The target was a Zn-ribbon domain-containing OB-fold protein from Bacillaceae.

Target sequence: MRRKNYMNVVFSDNIEQFVFKSGKPLVKAGECRKCNKYYFPYRNICDLCKNQIKELYFTEGKVHSYTKIHISASGYEAPYTIGYIDLNEHIRILNLIEFDGELKLDTSVELVYKENASKNYQFIFKPSK

Starting nanobody, numbered sequentially along its chain: QVQLQESGGGLVQAGGSLRLTCALSERTSSIRELGWFRQPPGKEREFVASLIWSGGYTHYTDSVKGRFTISRDNAENTLYLQMNSLKTEDTAVYYCAASPGGYAIYTPERVYWGQGTQVTVSS

Predicted structure:
């Protein structure tokens, strides 16, 4: 599991993954167009050509795979689902997914920011339809 | 390449209504987020509203919530902005925007833009 402090624009201890623009939660990534290379988390400088990285923002992705976690750690709500989400053909991220019933692979999912049952706010992907 | 054409702008008195229309030139299966931006006189272009084409959440800037409604017509390949209870501060050039794949409408190199339509709200 990656070290997590989501939304450092809100949380001081996560430097990378999620931002808000006009109240909308987005995934922040990077692209070097010269080298056709993608970065997640975002970084400023391409390690190949040293050009400045272009910012990419995503609102949706497609479910690649997922697993349901049934065993709760102390203080965590279970069960929950975590899975890989493809933002494009080059960027795959791991995150919470919330859905009812069965979730088909390649389902489009969108990022939301919401309070969970434990009164903690979290970034989670939900089916777009 | 998707092309966007806005229509429906014009002059309206405060308190009035307008409906903006944005026609898309291609099938929309590759376009996932669409929206409206506006550029008030002497100001930078700013976000107004967006939707996910497949029926996801809509988003609105705070100043238009409750007054503007973004919607779409899949059969007509068309995005709408219904603007009610218009105020003089809504005066701006309104731009339609569309974003392919899962890219957010805030990724400027991936967004297709329309030419804009002027909305003028008089007191």
């Amino acid at each position: 599991m990656r070290r997590k402090n989501y939304m450092n624009v809100v949380f001081s201890d996560n430097i990378e993954q999620f931002v808000f623009k006009s109240g909308k939660p987005l995934v922040k990534a990077g692209e070097c167009r010269k080298c056709n290379k993608y970065y997640f988390p975002y970084r400023n400088i391409c390690d190949l050509c040293k050009n400045q990285i272009k910012e990419l923002y995503f609102t949706e992705g497609k479910v690649h795979s997922y697993t349901k976690i049934h065993i709760s750690a102390s203080g965590y709500e279970a069960p929950y689902t975590i899975g890989y989400i493809d933002l494009n053909e080059h960027i795959r991220i791991l995150n919470l997914i919330e859905f009812d019933g069965e979730l088909k692979l390649d389902t489009s999912v969108e990022l939301v920011y919401k309070e969970n049952a434990s009164k903690n706010y979290q970034f989670i992907f939900k089916p777009s339809k | 390449q998707v092309q966007l054409q806005e229509s429906g702008g014009g002059l309206v008195q405060a308190g009035g209504s307008l409906r903006l229309t944005c026609a898309l030139s291609e099938r929309t299966s590759s376009i996932r987020e669409l929206g409206w931006f506006r550029q008030p006189p002497g100001k930078e272009r700013e976000f107004v509203a967006s939707l996910i084409w497949s029926g996801g959440y809509t988003h609105y800037t705070d100043s238009v919530k409750g007054r503007f409604t973004i919607s779409r017509d899949n059969a007509e390949n068309t995005l709408y902005l219904q603007m009610n209870s218009l105020k003089t501060e809504d005066t701006a050039v309104y731009y339609c925007a569309a974003s392919p794949g899962g890219y957010a409408i805030y990724t400027p190199e991936r967004v297709y833009w329309g030419q804009g339509t002027q909305v003028t709200v008089s007191s």

All structures and binding outcomes described here were computed predictions, not measurements.

## Trial 1: position 57

The starting design, as the current lead, received aspartate in place of Tyr57, a CDR2 residue with a backbone hydrogen bond to target Glu110. With this mutation, predicted binding was about the same, and the lead was unchanged.

Asp57 lost the bond and put a negative charge near Glu110. New contacts from binder Gly102 to target Thr59 and from binder Tyr106 to the target's own Tyr57 may have offset that cost.

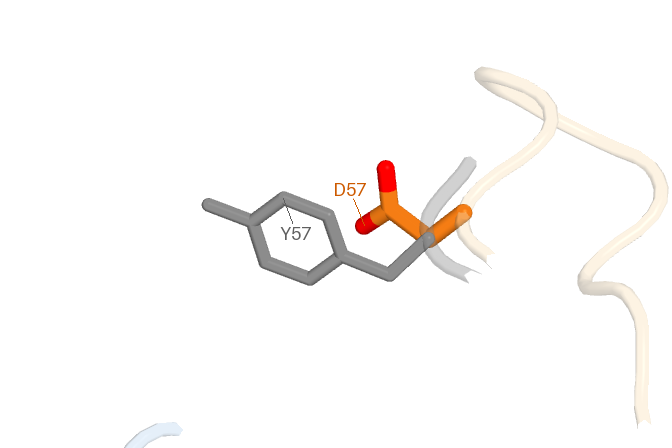
Aspartate (orange) in place of binder Tyr57 (gray), with the old binder laid onto the new pose and no target residue (blue in other close-ups) near enough to draw. Dashes in these pictures mark polar contacts in a single prediction; the discussion ignores those that don't recur across predictions.

## Trial 2: positions 54 and 102

Histidine was introduced in place of Ser54 in CDR2, and valine in place of Gly102 in CDR3. Ser54 had grazed target Glu60, Ser128 and Lys129, while Gly102 had formed backbone hydrogen bonds with target Thr59 and Glu60. The predicted outcome was a large decline, and neither mutation was kept.

No reliable pose emerged. Valine branches close to the main chain and may have disturbed the backbone pairing, but the histidine could also have contributed.

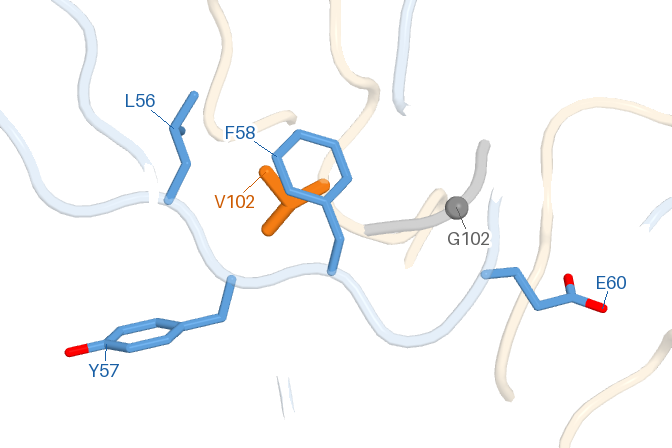
Valine in place of binder Gly102, laid onto the earlier pose, with target Leu56, Tyr57, Phe58 and Glu60.

## Trial 3: positions 54, 104 and 106

This trial put threonine in place of Ser54, at the interface edge, and, in CDR3, serine in place of Ala104 and phenylalanine in place of Tyr106. Ala104 had rested against target Leu26, Tyr57 and Phe58, pairing its backbone with Tyr57. Tyr106 had contacted target Lys21 and Leu26 and hydrogen-bonded to Ser22. Recognition of the target was predicted to improve, and the variant became the current lead.

Thr54 stayed peripheral, and Ser104 kept the backbone pairing but left Phe58. Phe106 retained the ring's packing without the Ser22 bond, suggesting that the hydroxyl was dispensable. Binder Ile52 gained contact with target Glu110, but the contacts did not clearly explain the improvement or single out a mutation.

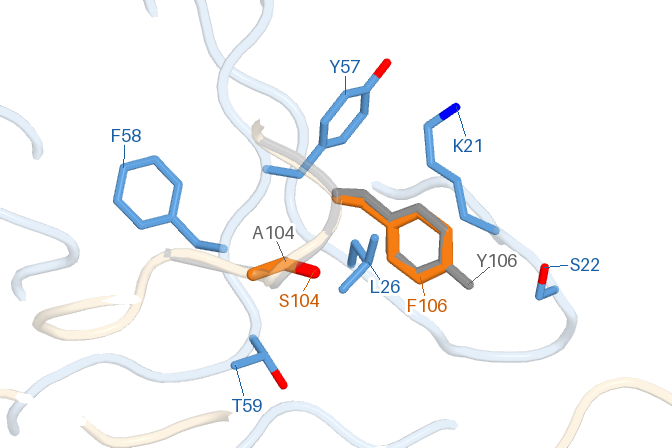
Serine in place of binder Ala104 and phenylalanine in place of Tyr106, with target Lys21, Ser22, Leu26, Tyr57 and Phe58.

## Trial 4: position 109

CDR3 received aspartate in place of Glu109, which had formed a salt bridge with target Lys54 while lying near the like-charged target Glu31. Predicted binding moved in neither direction, so glutamate was retained.

The shorter acid paired with target Arg33 instead, probably exchanging one salt bridge for another of similar value.

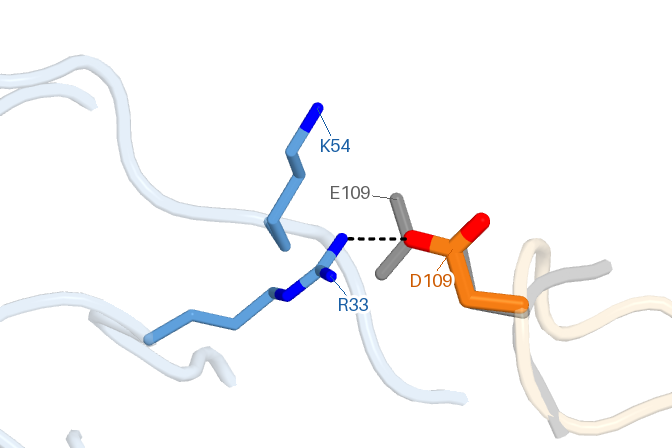
Aspartate in place of binder Glu109, with target Arg33 and Lys54.

## Trial 5: positions 32, 104 and 109

The mutations were valine in place of Arg32 in CDR1, aspartate in place of Ser104 and glutamine in place of Glu109. Arg32 and Glu109 had formed salt bridges with target Glu60 and Lys54, respectively, and Ser104 had lain against target Leu26 and Tyr57. With these in place, modelled binding was far weaker than for the current lead, which was retained.

The variant could not be placed with confidence. Removing paired charges and bringing an acid against a hydrophobic patch were both plausible causes.

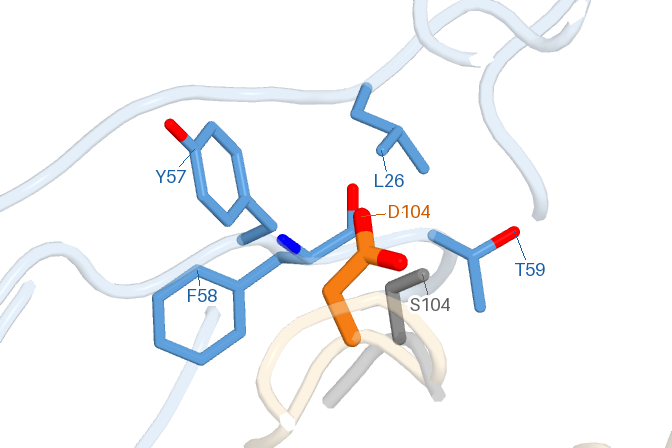
Aspartate in place of binder Ser104, laid onto the earlier pose, with target Leu26, Tyr57, Phe58 and Thr59.

## Trial 6: positions 57 and 107

The binder received threonine in place of Tyr57, which had leaned on target Glu110, and serine in place of Thr107, a CDR3 residue that had touched target Leu56 and hydrogen-bonded to the backbone of target Tyr57. The computed outcome was an improvement, and both mutations joined the current lead.

Thr57 hydrogen-bonded to Glu110, while Ser107 preserved its predecessor's contacts. Binder Glu109 gained a backbone hydrogen bond to target Arg33, and binder Arg110 a hydrogen bond to target Tyr38. A short hydroxyl side chain may have suited Glu110, although neither mutation was tested alone.

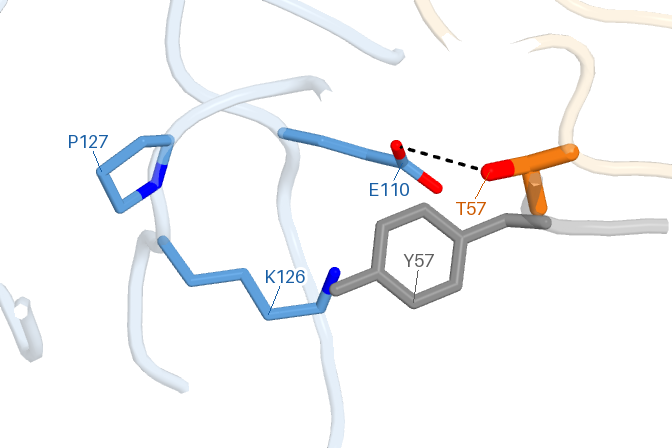
Threonine in place of binder Tyr57, with target Glu110, Lys126 and Pro127.

## Trial 7: position 102

Tyrosine was introduced in place of Gly102, which had engaged target Thr59 and Glu60 only through backbone hydrogen bonds. Recognition was predicted to improve, and this variant became the current lead.

Tyr102 kept the Thr59 bond, lay along target Glu60, Gly61, Lys62 and Ser108, and hydrogen-bonded to Ser108. Covering surface that glycine could not reach apparently outweighed losing the Glu60 backbone bond and the contact between binder Ser104 and target Leu26.

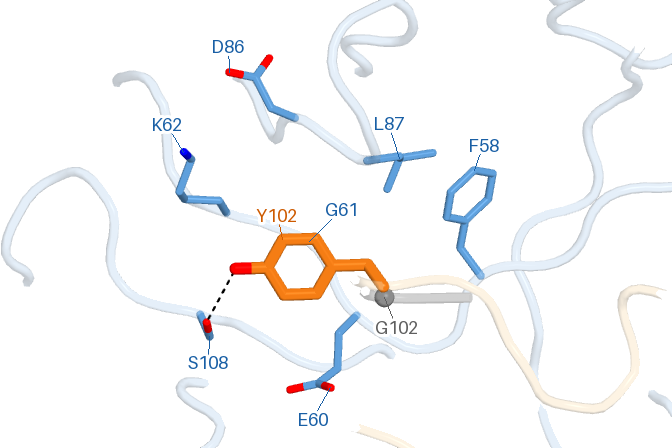
Tyrosine in place of binder Gly102, with target Glu60, Gly61, Lys62, Ser108 and neighbouring residues.

## Trial 8: position 106

This trial put aspartate in place of Phe106, whose ring had contacted target Lys21, Lys24, Leu26 and Tyr57. Predicted binding showed no clear shift, and phenylalanine stayed.

Asp106 still touched Lys21 and Leu26, and added a hydrogen bond to target Ser22 and a salt bridge with Lys24. At this lysine-bordered site, polar interactions seemed to compensate for the lost ring.

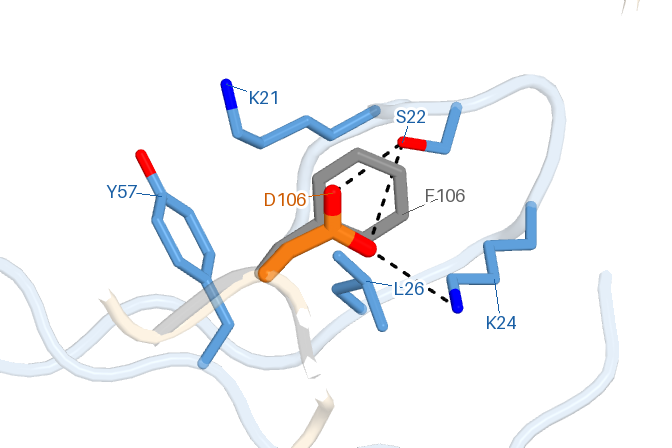
Aspartate in place of binder Phe106, with target Lys21, Ser22, Lys24, Leu26 and Tyr57.

## Trial 9: positions 32 and 52

The mutations were proline in place of Arg32 and arginine in place of Ile52 in CDR2. Arg32 had formed a salt bridge with target Glu60 and a hydrogen bond to Ser108, while Ile52 had rested against target Glu60 and Glu110. With both in place, predicted binding was far weaker, and the variant was dropped.

Arg52 formed salt bridges with those glutamates, but Pro32 made no stable contact. Binder Thr57 lost its hydrogen bond, and binder Tyr102 lost its Thr59 bond and Gly61 contact while meeting target Phe58 and Leu87. The new charge pairs apparently could not repay this wider disruption.

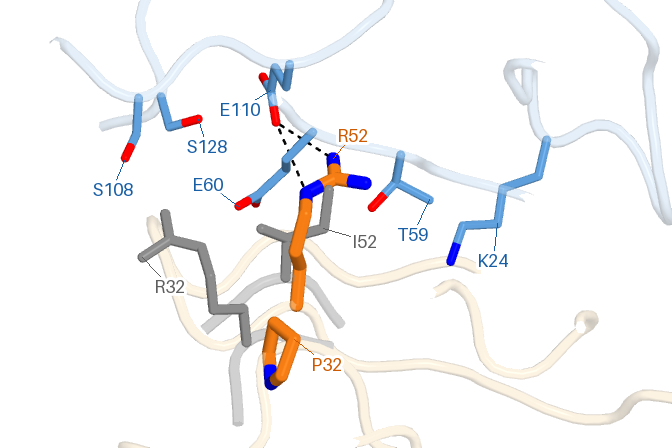
Arginine in place of binder Ile52 and proline in place of Arg32, with target Thr59, Glu60, Ser108 and Glu110.

## Trial 10: positions 104, 107 and 109

CDR3 received arginine in place of Ser104, glycine in place of Ser107 and leucine in place of Glu109. The serines had hydrogen-bonded to the backbone of target Tyr57 and lain along Leu56 to Phe58, while Glu109 had contacted target Arg33 and Lys54. The result was a steep predicted decline, and none was kept.

No dependable pose was available to explain it. Arginine may have crowded the backbone pairing, glycine removed a bonding hydroxyl, and leucine offered no charge to the basic patch.

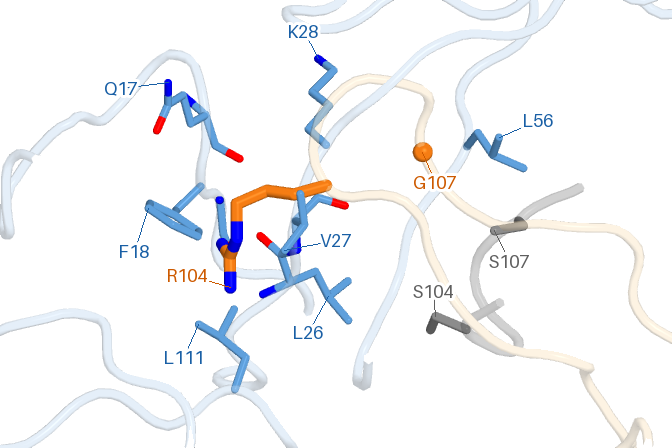
Arginine in place of binder Ser104 and glycine in place of Ser107, laid onto the earlier pose, with target residues including Phe18, Leu26, Lys28 and Leu56.

## Trial 11: positions 32 and 50

Histidine was introduced in place of Arg32, the partner of target Glu60 and Ser108, and aspartate in place of Ser50, a CDR2 residue hydrogen-bonded to target Lys24. Recognition was predicted to deteriorate, so the current lead stood.

Asp50 formed a salt bridge with Lys24, but His32 scarcely reached Glu60. Binder Ile52 and Phe106 also lost contact with target Glu110 and Lys24, respectively. The shorter, mostly neutral histidine probably could not replace arginine, though its effect was not isolated.

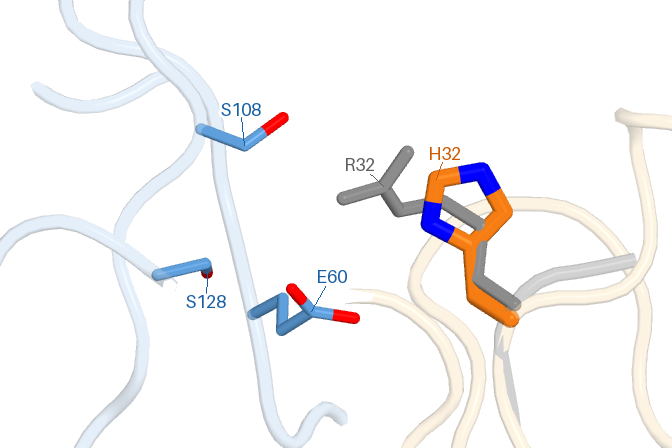
Histidine in place of binder Arg32, with target Glu60, Ser108 and Ser128.

## Trial 12: positions 102, 104 and 106

This trial put glycine in place of Tyr102, alanine in place of Ser104 and tyrosine in place of Phe106. On the target, Tyr102 had covered Glu60 to Lys62 and Ser108, Ser104 had touched Tyr57 and Phe58, and Phe106 had met Lys21, Lys24, Leu26 and Tyr57. Predicted binding moved sharply downward, and the mutations were discarded.

Ala104 regained target Leu26 and Tyr106 regained Ser22 while leaving Lys24, but Gly102 held only its backbone bond with target Thr59. Losing the ring at 102 probably contributed, consistent with trial 7.

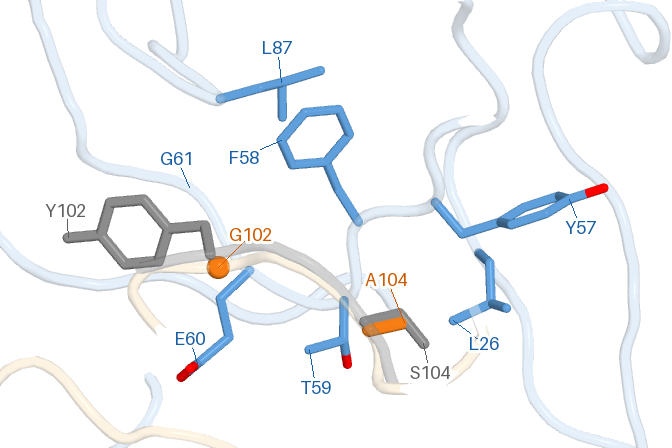
Glycine in place of binder Tyr102 and alanine in place of Ser104, with target Leu26, Tyr57 through Gly61, and Leu87.

## Trial 13: positions 57 and 102

The binder received asparagine in place of Thr57, which had hydrogen-bonded to target Glu110, and isoleucine in place of Tyr102, which had bonded to target Thr59 and Ser108. With this pair, modelled binding was far weaker than for the current lead, which remained.

The pose was uncertain. Like valine in trial 2, isoleucine branches at its beta carbon and may have hindered backbone pairing, but each came with another mutation.

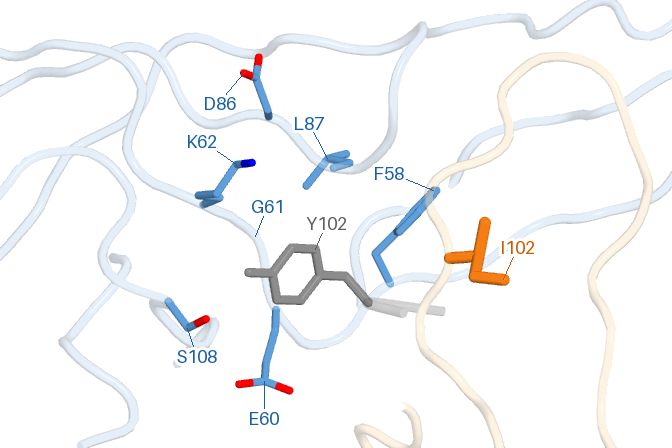
Isoleucine in place of binder Tyr102, laid onto the earlier pose, with target residues including Glu60, Gly61, Lys62 and Ser108.

## Trial 14: positions 54, 57 and 102

The mutations were serine in place of Thr54, serine in place of Thr57 and glycine in place of Tyr102. The threonines had contacted target Ser128 and Glu110, respectively, and the tyrosine had covered target Glu60 to Lys62 and Ser108. The computed outcome was a decline, and the variant was not adopted.

Ser54 made only glancing contacts, Ser57 kept the Glu110 bond, and Gly102 paired with the backbone of target Thr59 and Glu60. Binder Ser104 regained target Leu26, but Arg32 lost its bond to target Ser108, and Ile52 left both target glutamates. The missing ring and these looser contacts were likely contributors.

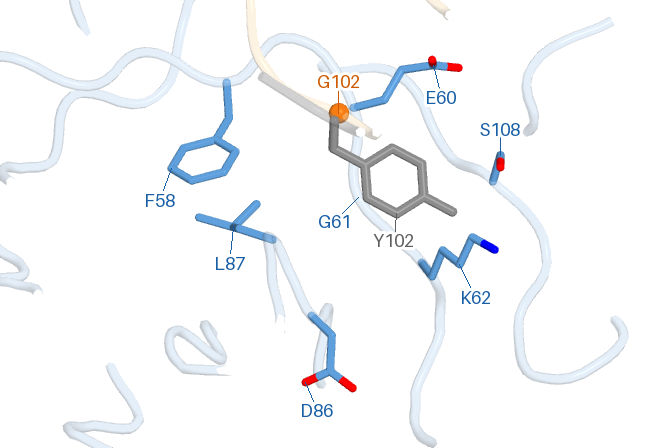
Glycine in place of binder Tyr102, with target residues including Glu60, Gly61, Lys62 and Ser108.

## Trial 15: positions 54 and 59

CDR2 received arginine in place of Thr54, which had touched target Ser128, and methionine in place of His59, which had lain against target Lys24 and Pro25. Recognition was predicted to worsen, and neither mutation was retained.

Arg54 only brushed target Lys129, and Met59 kept Lys24 but lost Pro25. Reduced packing, perhaps with repulsion between the arginine and Lys129, could account for the decline.

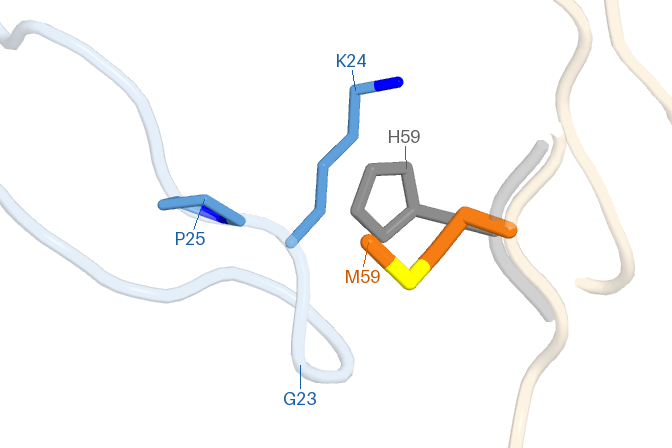
Methionine in place of binder His59, with target Gly23, Lys24 and Pro25.

## Trial 16: positions 106 and 109

Isoleucine was introduced in place of Phe106, which had contacted target Lys21, Lys24, Leu26 and Tyr57, and proline in place of Glu109, which had touched target Lys54 and formed a backbone hydrogen bond to Arg33. The direction of predicted binding was steeply downward, leaving the current lead unchanged.

No trustworthy pose was obtained. Proline may have distorted CDR3, and isoleucine may have fitted the ring's site poorly, but their effects could not be separated.

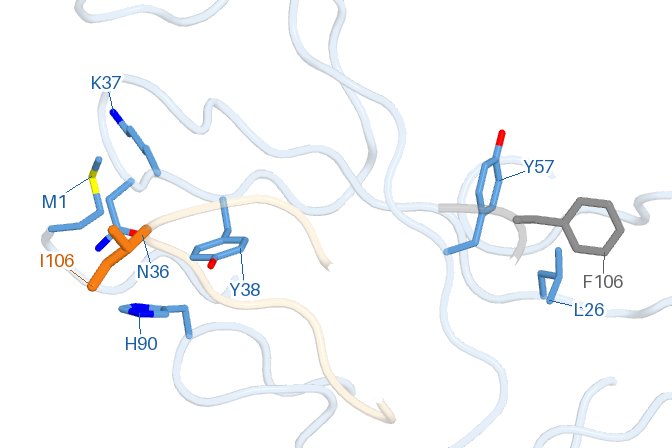
Isoleucine in place of binder Phe106, laid onto the earlier pose, with target residues including Leu26, Tyr38 and Tyr57.

## Final design and target preferences

The best design was the lead from trial 7, predicted to bind far better than the starting nanobody. It carried threonine in place of both Ser54 and Tyr57, tyrosine in place of Gly102, serine in place of both Ala104 and Thr107, and phenylalanine in place of Tyr106.

Final sequence: QVQLQESGGGLVQAGGSLRLTCALSERTSSIRELGWFRQPPGKEREFVASLIWTGGTTHYTDSVKGRFTISRDNAENTLYLQMNSLKTEDTAVYYCAASPGYYSIFSPERVYWGQGTQVTVSS

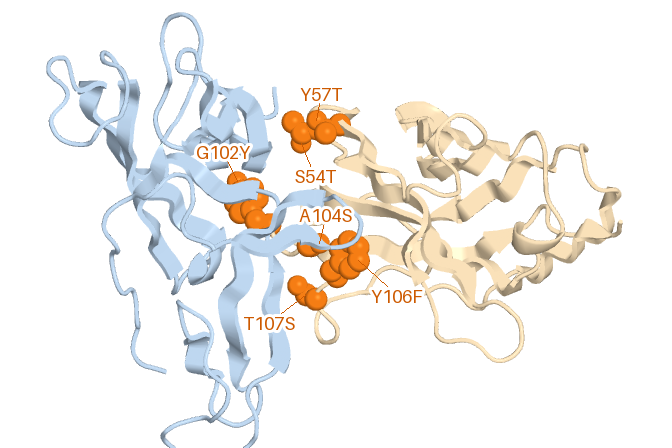
The final complex, with the target pale blue, the binder pale orange and side chains that differ from the start as orange spheres.

The predictions favored a CDR3 that ran along target Leu56 to Glu60, pairing its backbone through binder positions 102 and 104. Tyrosine at 102 was the only individually demonstrated predicted gain. It was supported by binder Tyr103, never varied, against target Leu56 and Phe58, a small residue at 104 and a small hydroxyl side chain at 107. Position 106 accepted an aromatic ring or aspartate, and 109 accepted either acid. Outside CDR3, the favored binder had Arg32 paired with target Glu60, Ile52 and Thr57 against target Glu110, and His59 against target Lys24 and Pro25.

The predictions disfavored variants that replaced binder Arg32, put glycine or a beta-branched residue at 102, placed a charge at 104 or removed the acid at 109. Apart from glycine at 102, these cautions rested on combined mutations. New salt bridges did not by themselves signal better predicted binding, particularly when existing packing and hydrogen bonds were lost.